# Side-chain replacements in a minibinder against molybdopterin converting factor subunit 1

The binder covers a surface of molybdopterin converting factor subunit 1, from unclassified Betaproteobacteria, made of strands, adjoining loops and the edge of a helix. Its second and third helices lie across this mix of aromatic and charged residues.

Target sequence: MLHVRMFASIKELTNTEEEFFPYENIETVTDLKKNLSLRGHPWETVFGGGMVVKAAVNKQFVADDFELRDGDEVAFFPPVTGG

Starting binder, 94 residues: QLSLEELEELLKTMKPSELYDFAEKFIDRAHDKWNKLRKKLKKAKKKGGSKKGKKEIKKLEKEKKRMRKYEVKHYNVIIPAMEKQIEEQKKARQ

Co-folded model of the target and the binder:
């Protein structure tokens, strides 16, 4: 399981502060973003490419090509506050 | 509240987990304050109609706009710090 956290406008748009996501067929942060976007609205709005969402893995900010491991905590930060 | 210059100095010394914790706290605090002002404004609009009520609405709208500008300006300084640490993290993976 991945422990996924959303902050600020991401949390509000998705009505989700945190969730556990299956670690299946996910190699990178890009893969996780894609899987979340495939849920449709509102997830596609946030993760579908229109927002430059910053990712952190285990409290370290990373590029989207960062490789994920089972048990990782992944946090998503918006490009601006409140927005 | 930190000035932009104070924030830039603070960011220069942060380790990865410190920048994460700071960004989380900043964004959550900013979001909470913005929501509290929204709630106050919603209550004021329910009671509006008097001259006094309209002045209160205008005051809260001005405060909300000022807080929004502060949040945007300061968070946009934090973002380059995040990007710098991303670059450093990529180099460490080599």
């Amino acid at each position: 399981m991945l422990h996924v956290r959303m902050f600020a406008s991401i949390k509000e748009l998705t009505n989700t502060e945190e969730e556990f996501f299956p670690y299946e067929n996910i190699e990178t942060v890009t893969d996780l973003k894609k899987n979340l976007s495939l849920r449709g609205h509102p997830w596609e709005t946030v993760f579908g490419g229109g927002m430059v969402v910053k990712a952190a893995v285990n409290k370290q900010f990373v590029a989207d090509d960062f490789e994920l491991r089972d048990g990782d905590e992944v946090a998503f930060f918006p490009p601006v506050t409140g927005g | 509240q930190l000035s932009l210059e104070e924030l830039e100095e603070l960011l220069k010394t942060m380790k990865p987990s410190e920048l994460y914790d700071f960004a989380e706290k900043f964004i959550d605090r900013a979001h909470d304050k913005w929501n509290k002002l929204r709630k106050k404004l919603k209550k004021a609009k329910k009671k509006g109609g008097s001259k006094k009520g309209k002045k209160e609405i205008k005051k809260l709208e001005k405060e909300k706009k000022r807080m929004r500008k502060y949040e945007v300006k300061h968070y946009n300084v934090i973002i380059p710090a995040m990007e710098k640490q991303i670059e450093e993290q990529k180099k460490a993976r080599q």

All structures and binding effects described here come from prediction, not measurement. Each variant is compared with the parent, the best design so far. Replacements are always in the binder.

## P16S + E83Q

This variant ranks worse than the parent. P16 rests against target Q60, which serine only grazes. Q83 hydrogen-bonds to target K54 but cannot keep the glutamate's salt bridge. Either loss could account for the decline.

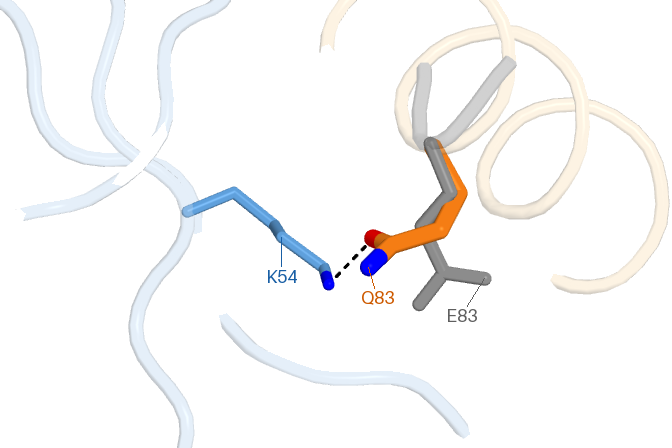
E83Q beside target K54, with the old side chain in gray, the new one in orange and target residues in blue. The close-ups each come from a single predicted structure, whose polar contacts are dashed; some don't hold up in repeat predictions, and the text doesn't count them.

## Y20V + I27K

The pair is predicted to bind far worse, and no reliable complex emerges. In the parent, Y20 lies against target A56, K59, F61, A75 and F77 and hydrogen-bonds to R5 and E73. I27 covers target A8, F77 and T81, a largely nonpolar patch that may tolerate lysine poorly.

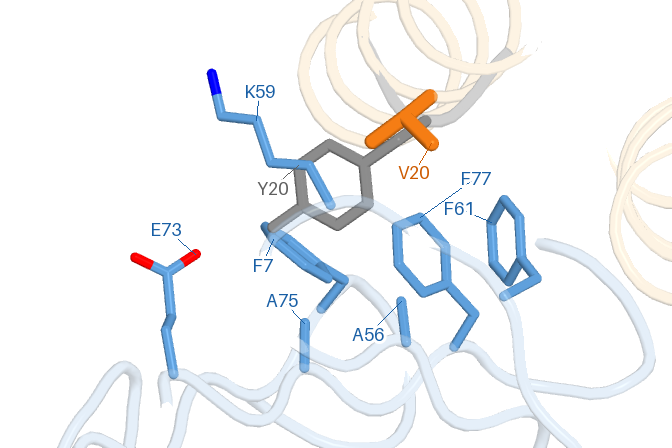
Y20V overlaid on the parent's pose, near target K59, F61 and F77.

## Y20Q + I86V

This variant ranks far lower, again without a dependable binding geometry. Glutamine removes the ring at position 20, while valine shortens the side chain covering target F61, V62 and A63. Both could reduce nonpolar burial.

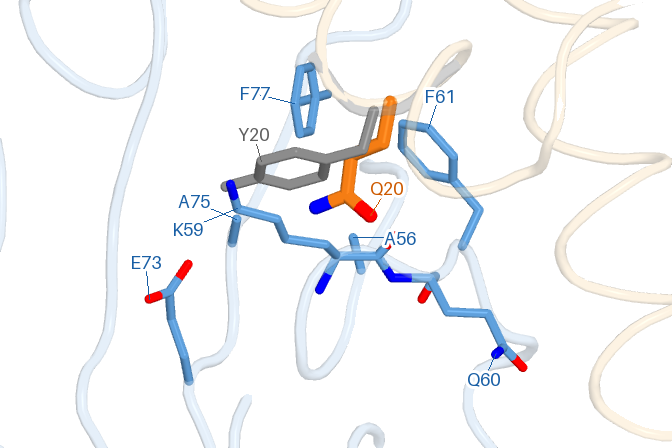
Y20Q overlaid on the parent's pose, near target A56, F61 and F77.

## E24M + E83Y

The combination underperforms in silico. M24 keeps contact with target F7 and F77 and reaches F61, but gives up the salt bridge to R5. Y83 offers target K54 a hydrogen bond instead of an opposite charge. The added contacts apparently do not offset the losses.

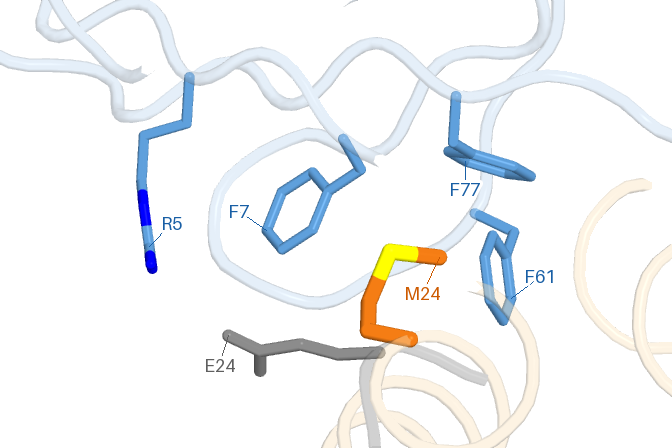
E24M with target R5, F7, F61 and F77.

## M82Q + K90E

A much weaker binder is expected. M82 lies against target K54 and F61, whereas the more polar glutamine retains only F61. E90 still touches target A63 but brings a negative charge close to D65, so repulsion may compound the lost packing.

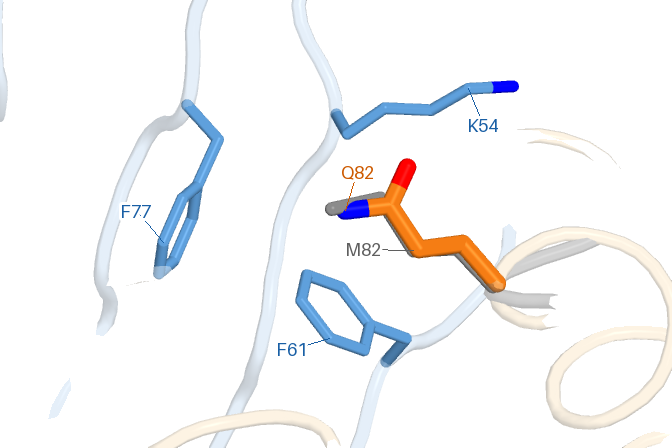
M82Q with target K54, F61 and F77.

## S17W + E83F

These replacements rank far worse and leave the binder's placement uncertain. S17 only brushes target K59, and tryptophan may be too bulky there. Phenylalanine at 83 cannot form the salt bridge to target K54.

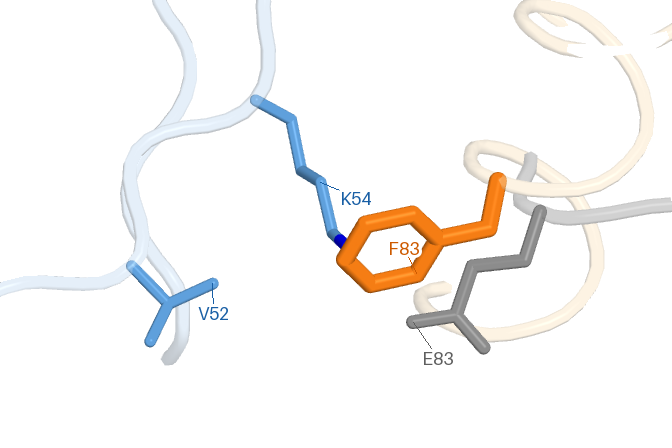
E83F overlaid on the parent's pose, beside target V52 and K54.

## E24V + Q89E

The ranking is essentially unchanged, and the parent stays. V24 loses the salt bridge to target R5 but remains against F7 and F77. E89 adds target V62 to the glutamine's contacts with Q60 and F66. Both replacements may be neutral, or their effects may cancel.

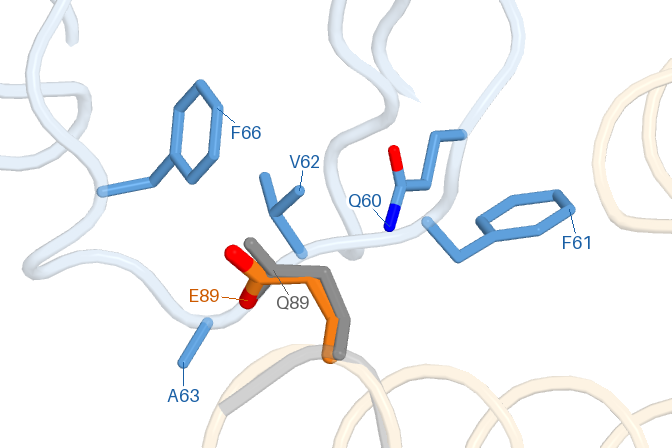
Q89E with target Q60, V62 and F66.

## E83L + R93E

Predicted binding is far worse, with no trustworthy arrangement of the chains. Leucine removes the charge paired with target K54. R93 lies on target F66 and forms a salt bridge with D65, which glutamate would be expected to repel.

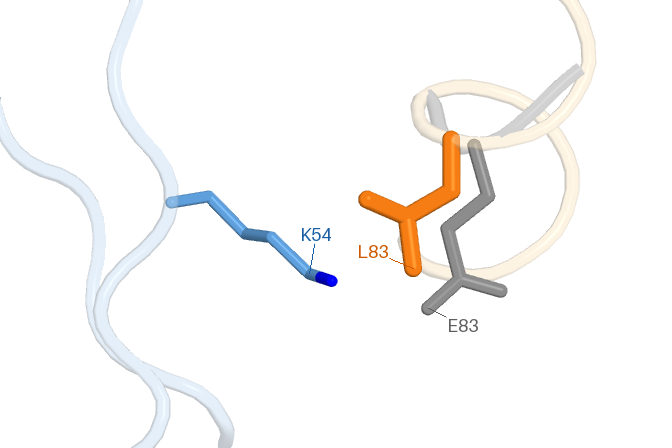
E83L overlaid on the parent's pose, beside target K54.

## Y20A + Y75R

This variant ranks about level with the parent and is not kept. A20 touches only target K59. R75 finds no stable partner, whereas Y75 covers target P79, V80 and T81 and hydrogen-bonds to the P78 backbone.

Elsewhere, binder S17 and E24 gain polar bonds to target K59, and binder A23 meets F61. These may compensate, but the contacts do not explain why alanine at 20 is tolerated when the valine and glutamine variants fare so poorly.

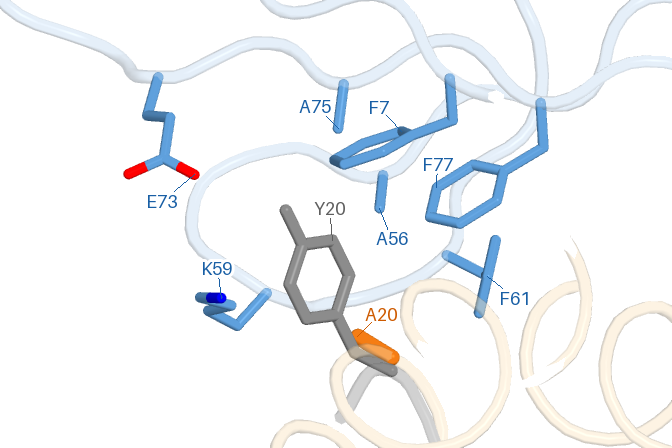
Y20A with target A56, K59, F61 and F77.

## D28E + W34Q

The pair outperforms the parent in silico and is carried forward. D28 only skims target F7 and K11. Longer by one methylene, E28 lies against F7, hydrogen-bonds to the target A8 backbone and forms a salt bridge with K11.

W34 has marginal contact with target E12, and Q34 has no consistent partner. The extra reach at 28 is therefore the likelier cause, although it is not tested alone.

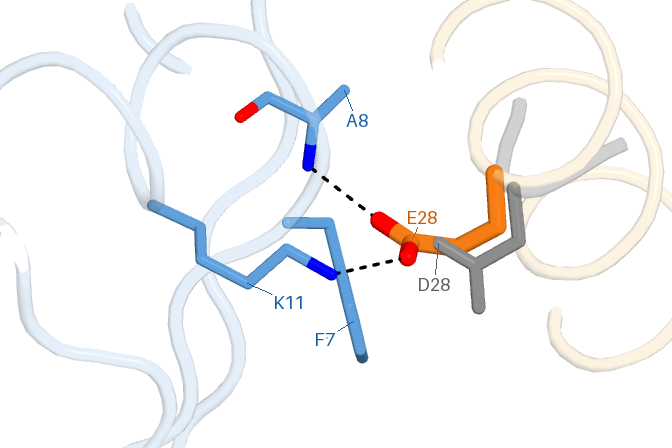
D28E with target F7, A8 and K11.

## E24A + N35M

This variant is predicted to bind better and becomes the parent. A24 still meets target F7 and F77, without the salt bridge to R5. A small nonpolar group may suit these rings because it avoids the cost of partly burying a charge. Position 35 only grazes target E12 before and after, so its contribution is unclear.

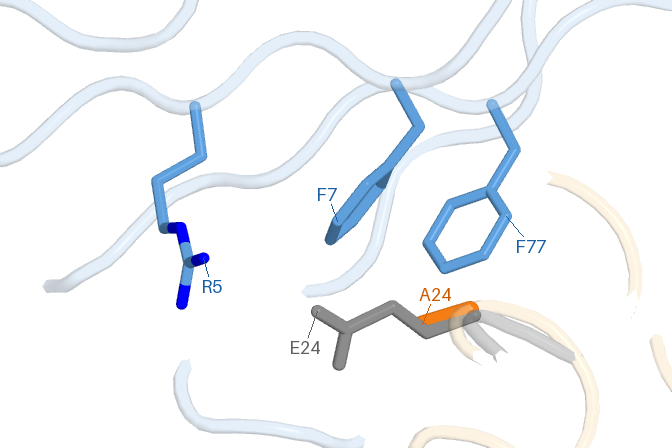
E24A with target R5, F7 and F77.

## Y20F + E28D

The variant ranks lower. F20 preserves the ring's packing and adds target F61, but has no hydroxyl to bond to E73. D28 keeps the glutamate's contacts, yet its carboxylate sits near the like charge of target E17. Either difference could be responsible.

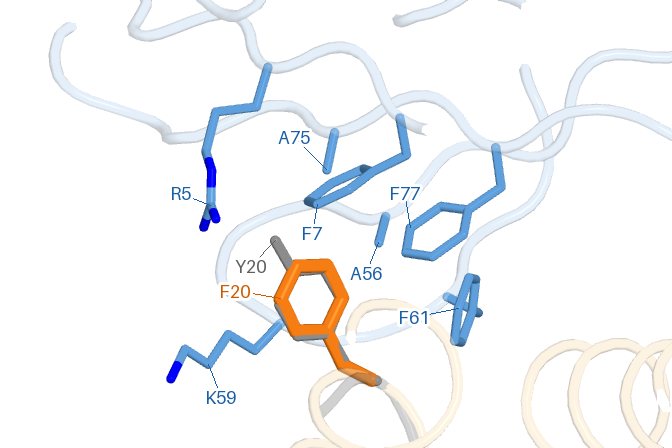
Y20F with target F7, K59, F61 and F77.

## P16V + A23P

This pair is expected to be a far weaker binder, and its docking is unresolved. In the parent, P16 touches target Q60 and A23 touches target F77. Proline at 23 removes a backbone hydrogen-bond donor within the second helix and plausibly distorts it.

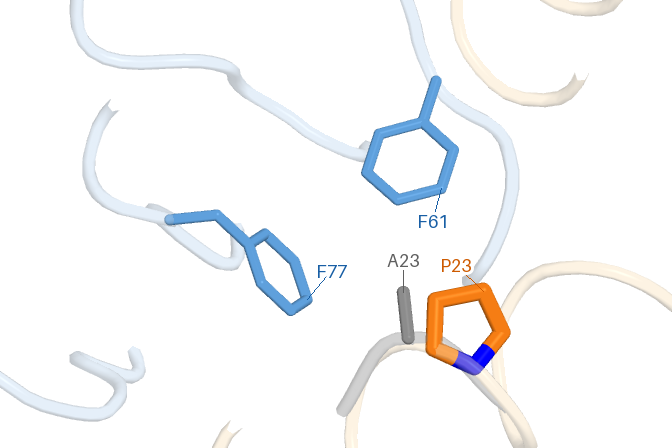
A23P with target F61 and F77.

## S17A + V72M

The ranking shows no clear change, so the parent is retained. Alanine meets target K59 as serine does, and methionine, like valine, only skirts target T81. Neither adds an interaction.

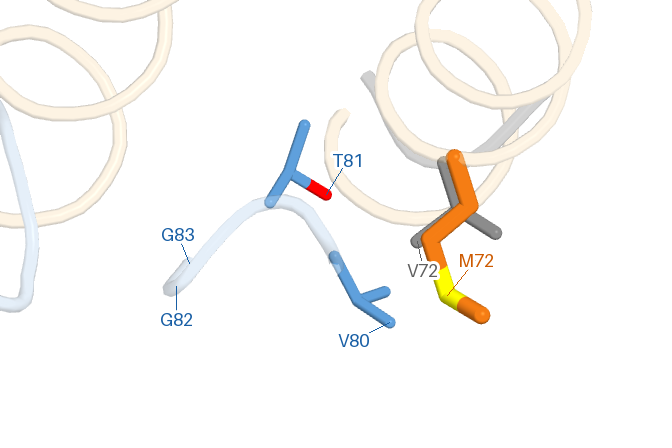
V72M with target V80, T81, G82 and G83.

## I79S + Q89E

These replacements rank higher and form the new parent. The smaller S79 gives up isoleucine's contact with target V80 and only brushes K54. E89 again adds target V62 alongside Q60 and F66.

Binder Y20 and A23 gain contact with target F61 while losing F7 and F77, respectively, suggesting that the binder settles differently. Q89E brings no net gain with E24V earlier, so the benefit may depend on S79 or on the intervening replacements.

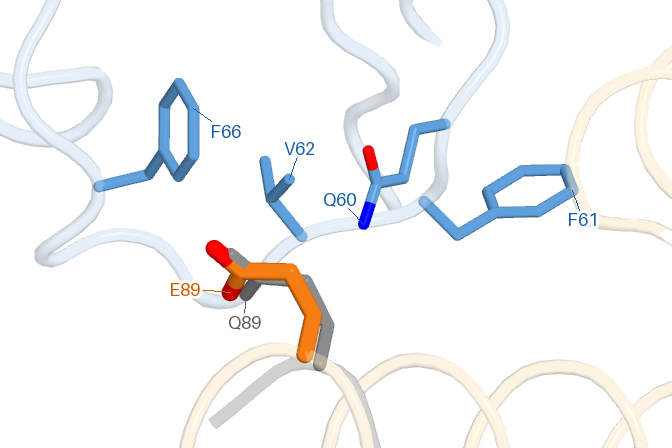
Q89E with target Q60, F61, V62 and F66.

## H31F + E83D

Binding is predicted to be worse. F31 covers target A8, S9 and E12 as histidine does, but cannot hydrogen-bond to E12. D83 keeps the salt bridge to target K54 while losing the longer side chain's packing against it. Each thus preserves only part of its predecessor's role.

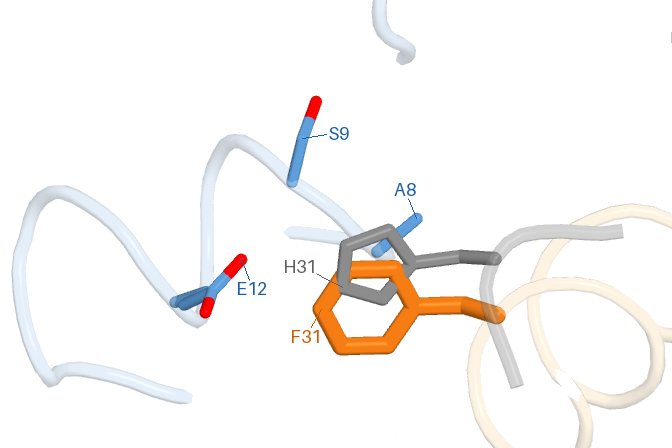
H31F with target A8, S9 and E12.

## E28D + R68N

The variant underperforms the parent in silico. D28 retains the contacts with target F7, A8 and K11. R68 lies on target V80 and hydrogen-bonds to the T81 backbone, whereas N68 engages target G82 and the G83 backbone, at the presumably flexible chain end. That shift may be costly, although the earlier E28D variant also ranks lower.

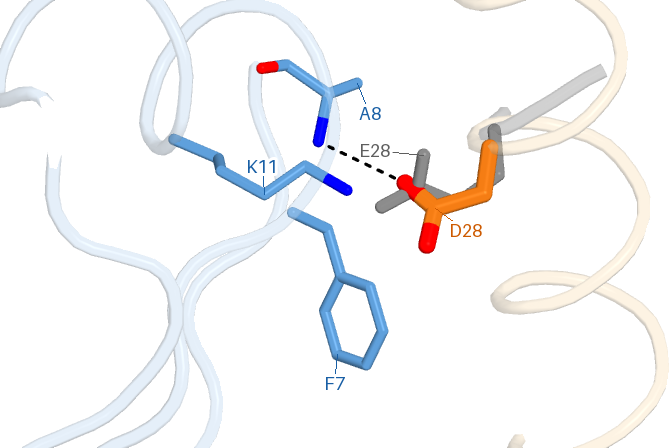
E28D with target F7, A8 and K11.

## Final design

The best design carries E24A + D28E + W34Q + N35M + I79S + Q89E. It ranks far higher than the starting binder, and its interface is predicted with confidence.

Final sequence: QLSLEELEELLKTMKPSELYDFAAKFIERAHDKQMKLRKKLKKAKKKGGSKKGKKEIKKLEKEKKRMRKYEVKHYNVISPAMEKQIEEEKKARQ

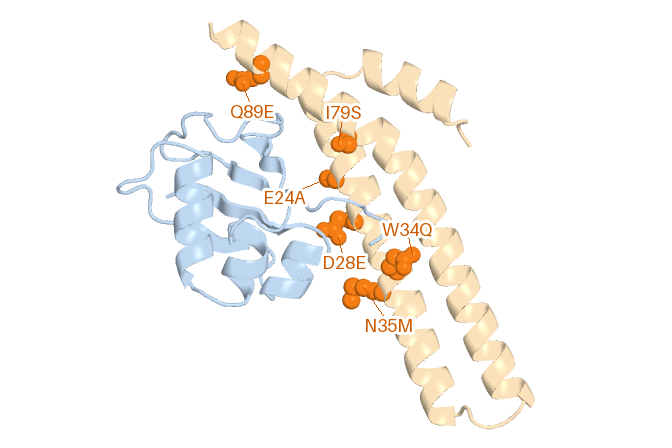
The final complex, with the target in pale blue, the binder in pale orange and side chains that differ from the start as orange spheres.

## What the target wants from a binder

The predictions favor nonpolar coverage of target F7, F61 and F77, supplied by binder L19, Y20, A23, A24, I27, M82 and I86. Alanine suits position 24, whose salt bridge appears dispensable. Y20 has broad contacts and Y75 covers target P79 and V80, although one variant loses both tyrosines without a clear penalty.

Around this center, the predictions favor complementary polar groups with enough reach: binder E28 for target K11, H31 for target E12, E83 for target K54, R68 for the target T81 backbone and R93 for target D65. Every variant that replaces E83 ranks lower. The best design also places E89 against target Q60, V62 and F66, with a small serine at binder position 79.

The predictions argue against acidic residues at binder positions 90 and 93 near target D65, proline within the second helix, lysine or glutamine at nonpolar positions 27 and 82, and aspartate in place of glutamate at 28 or 83. Because all replacements come in pairs, each preference is an inference rather than an isolated effect.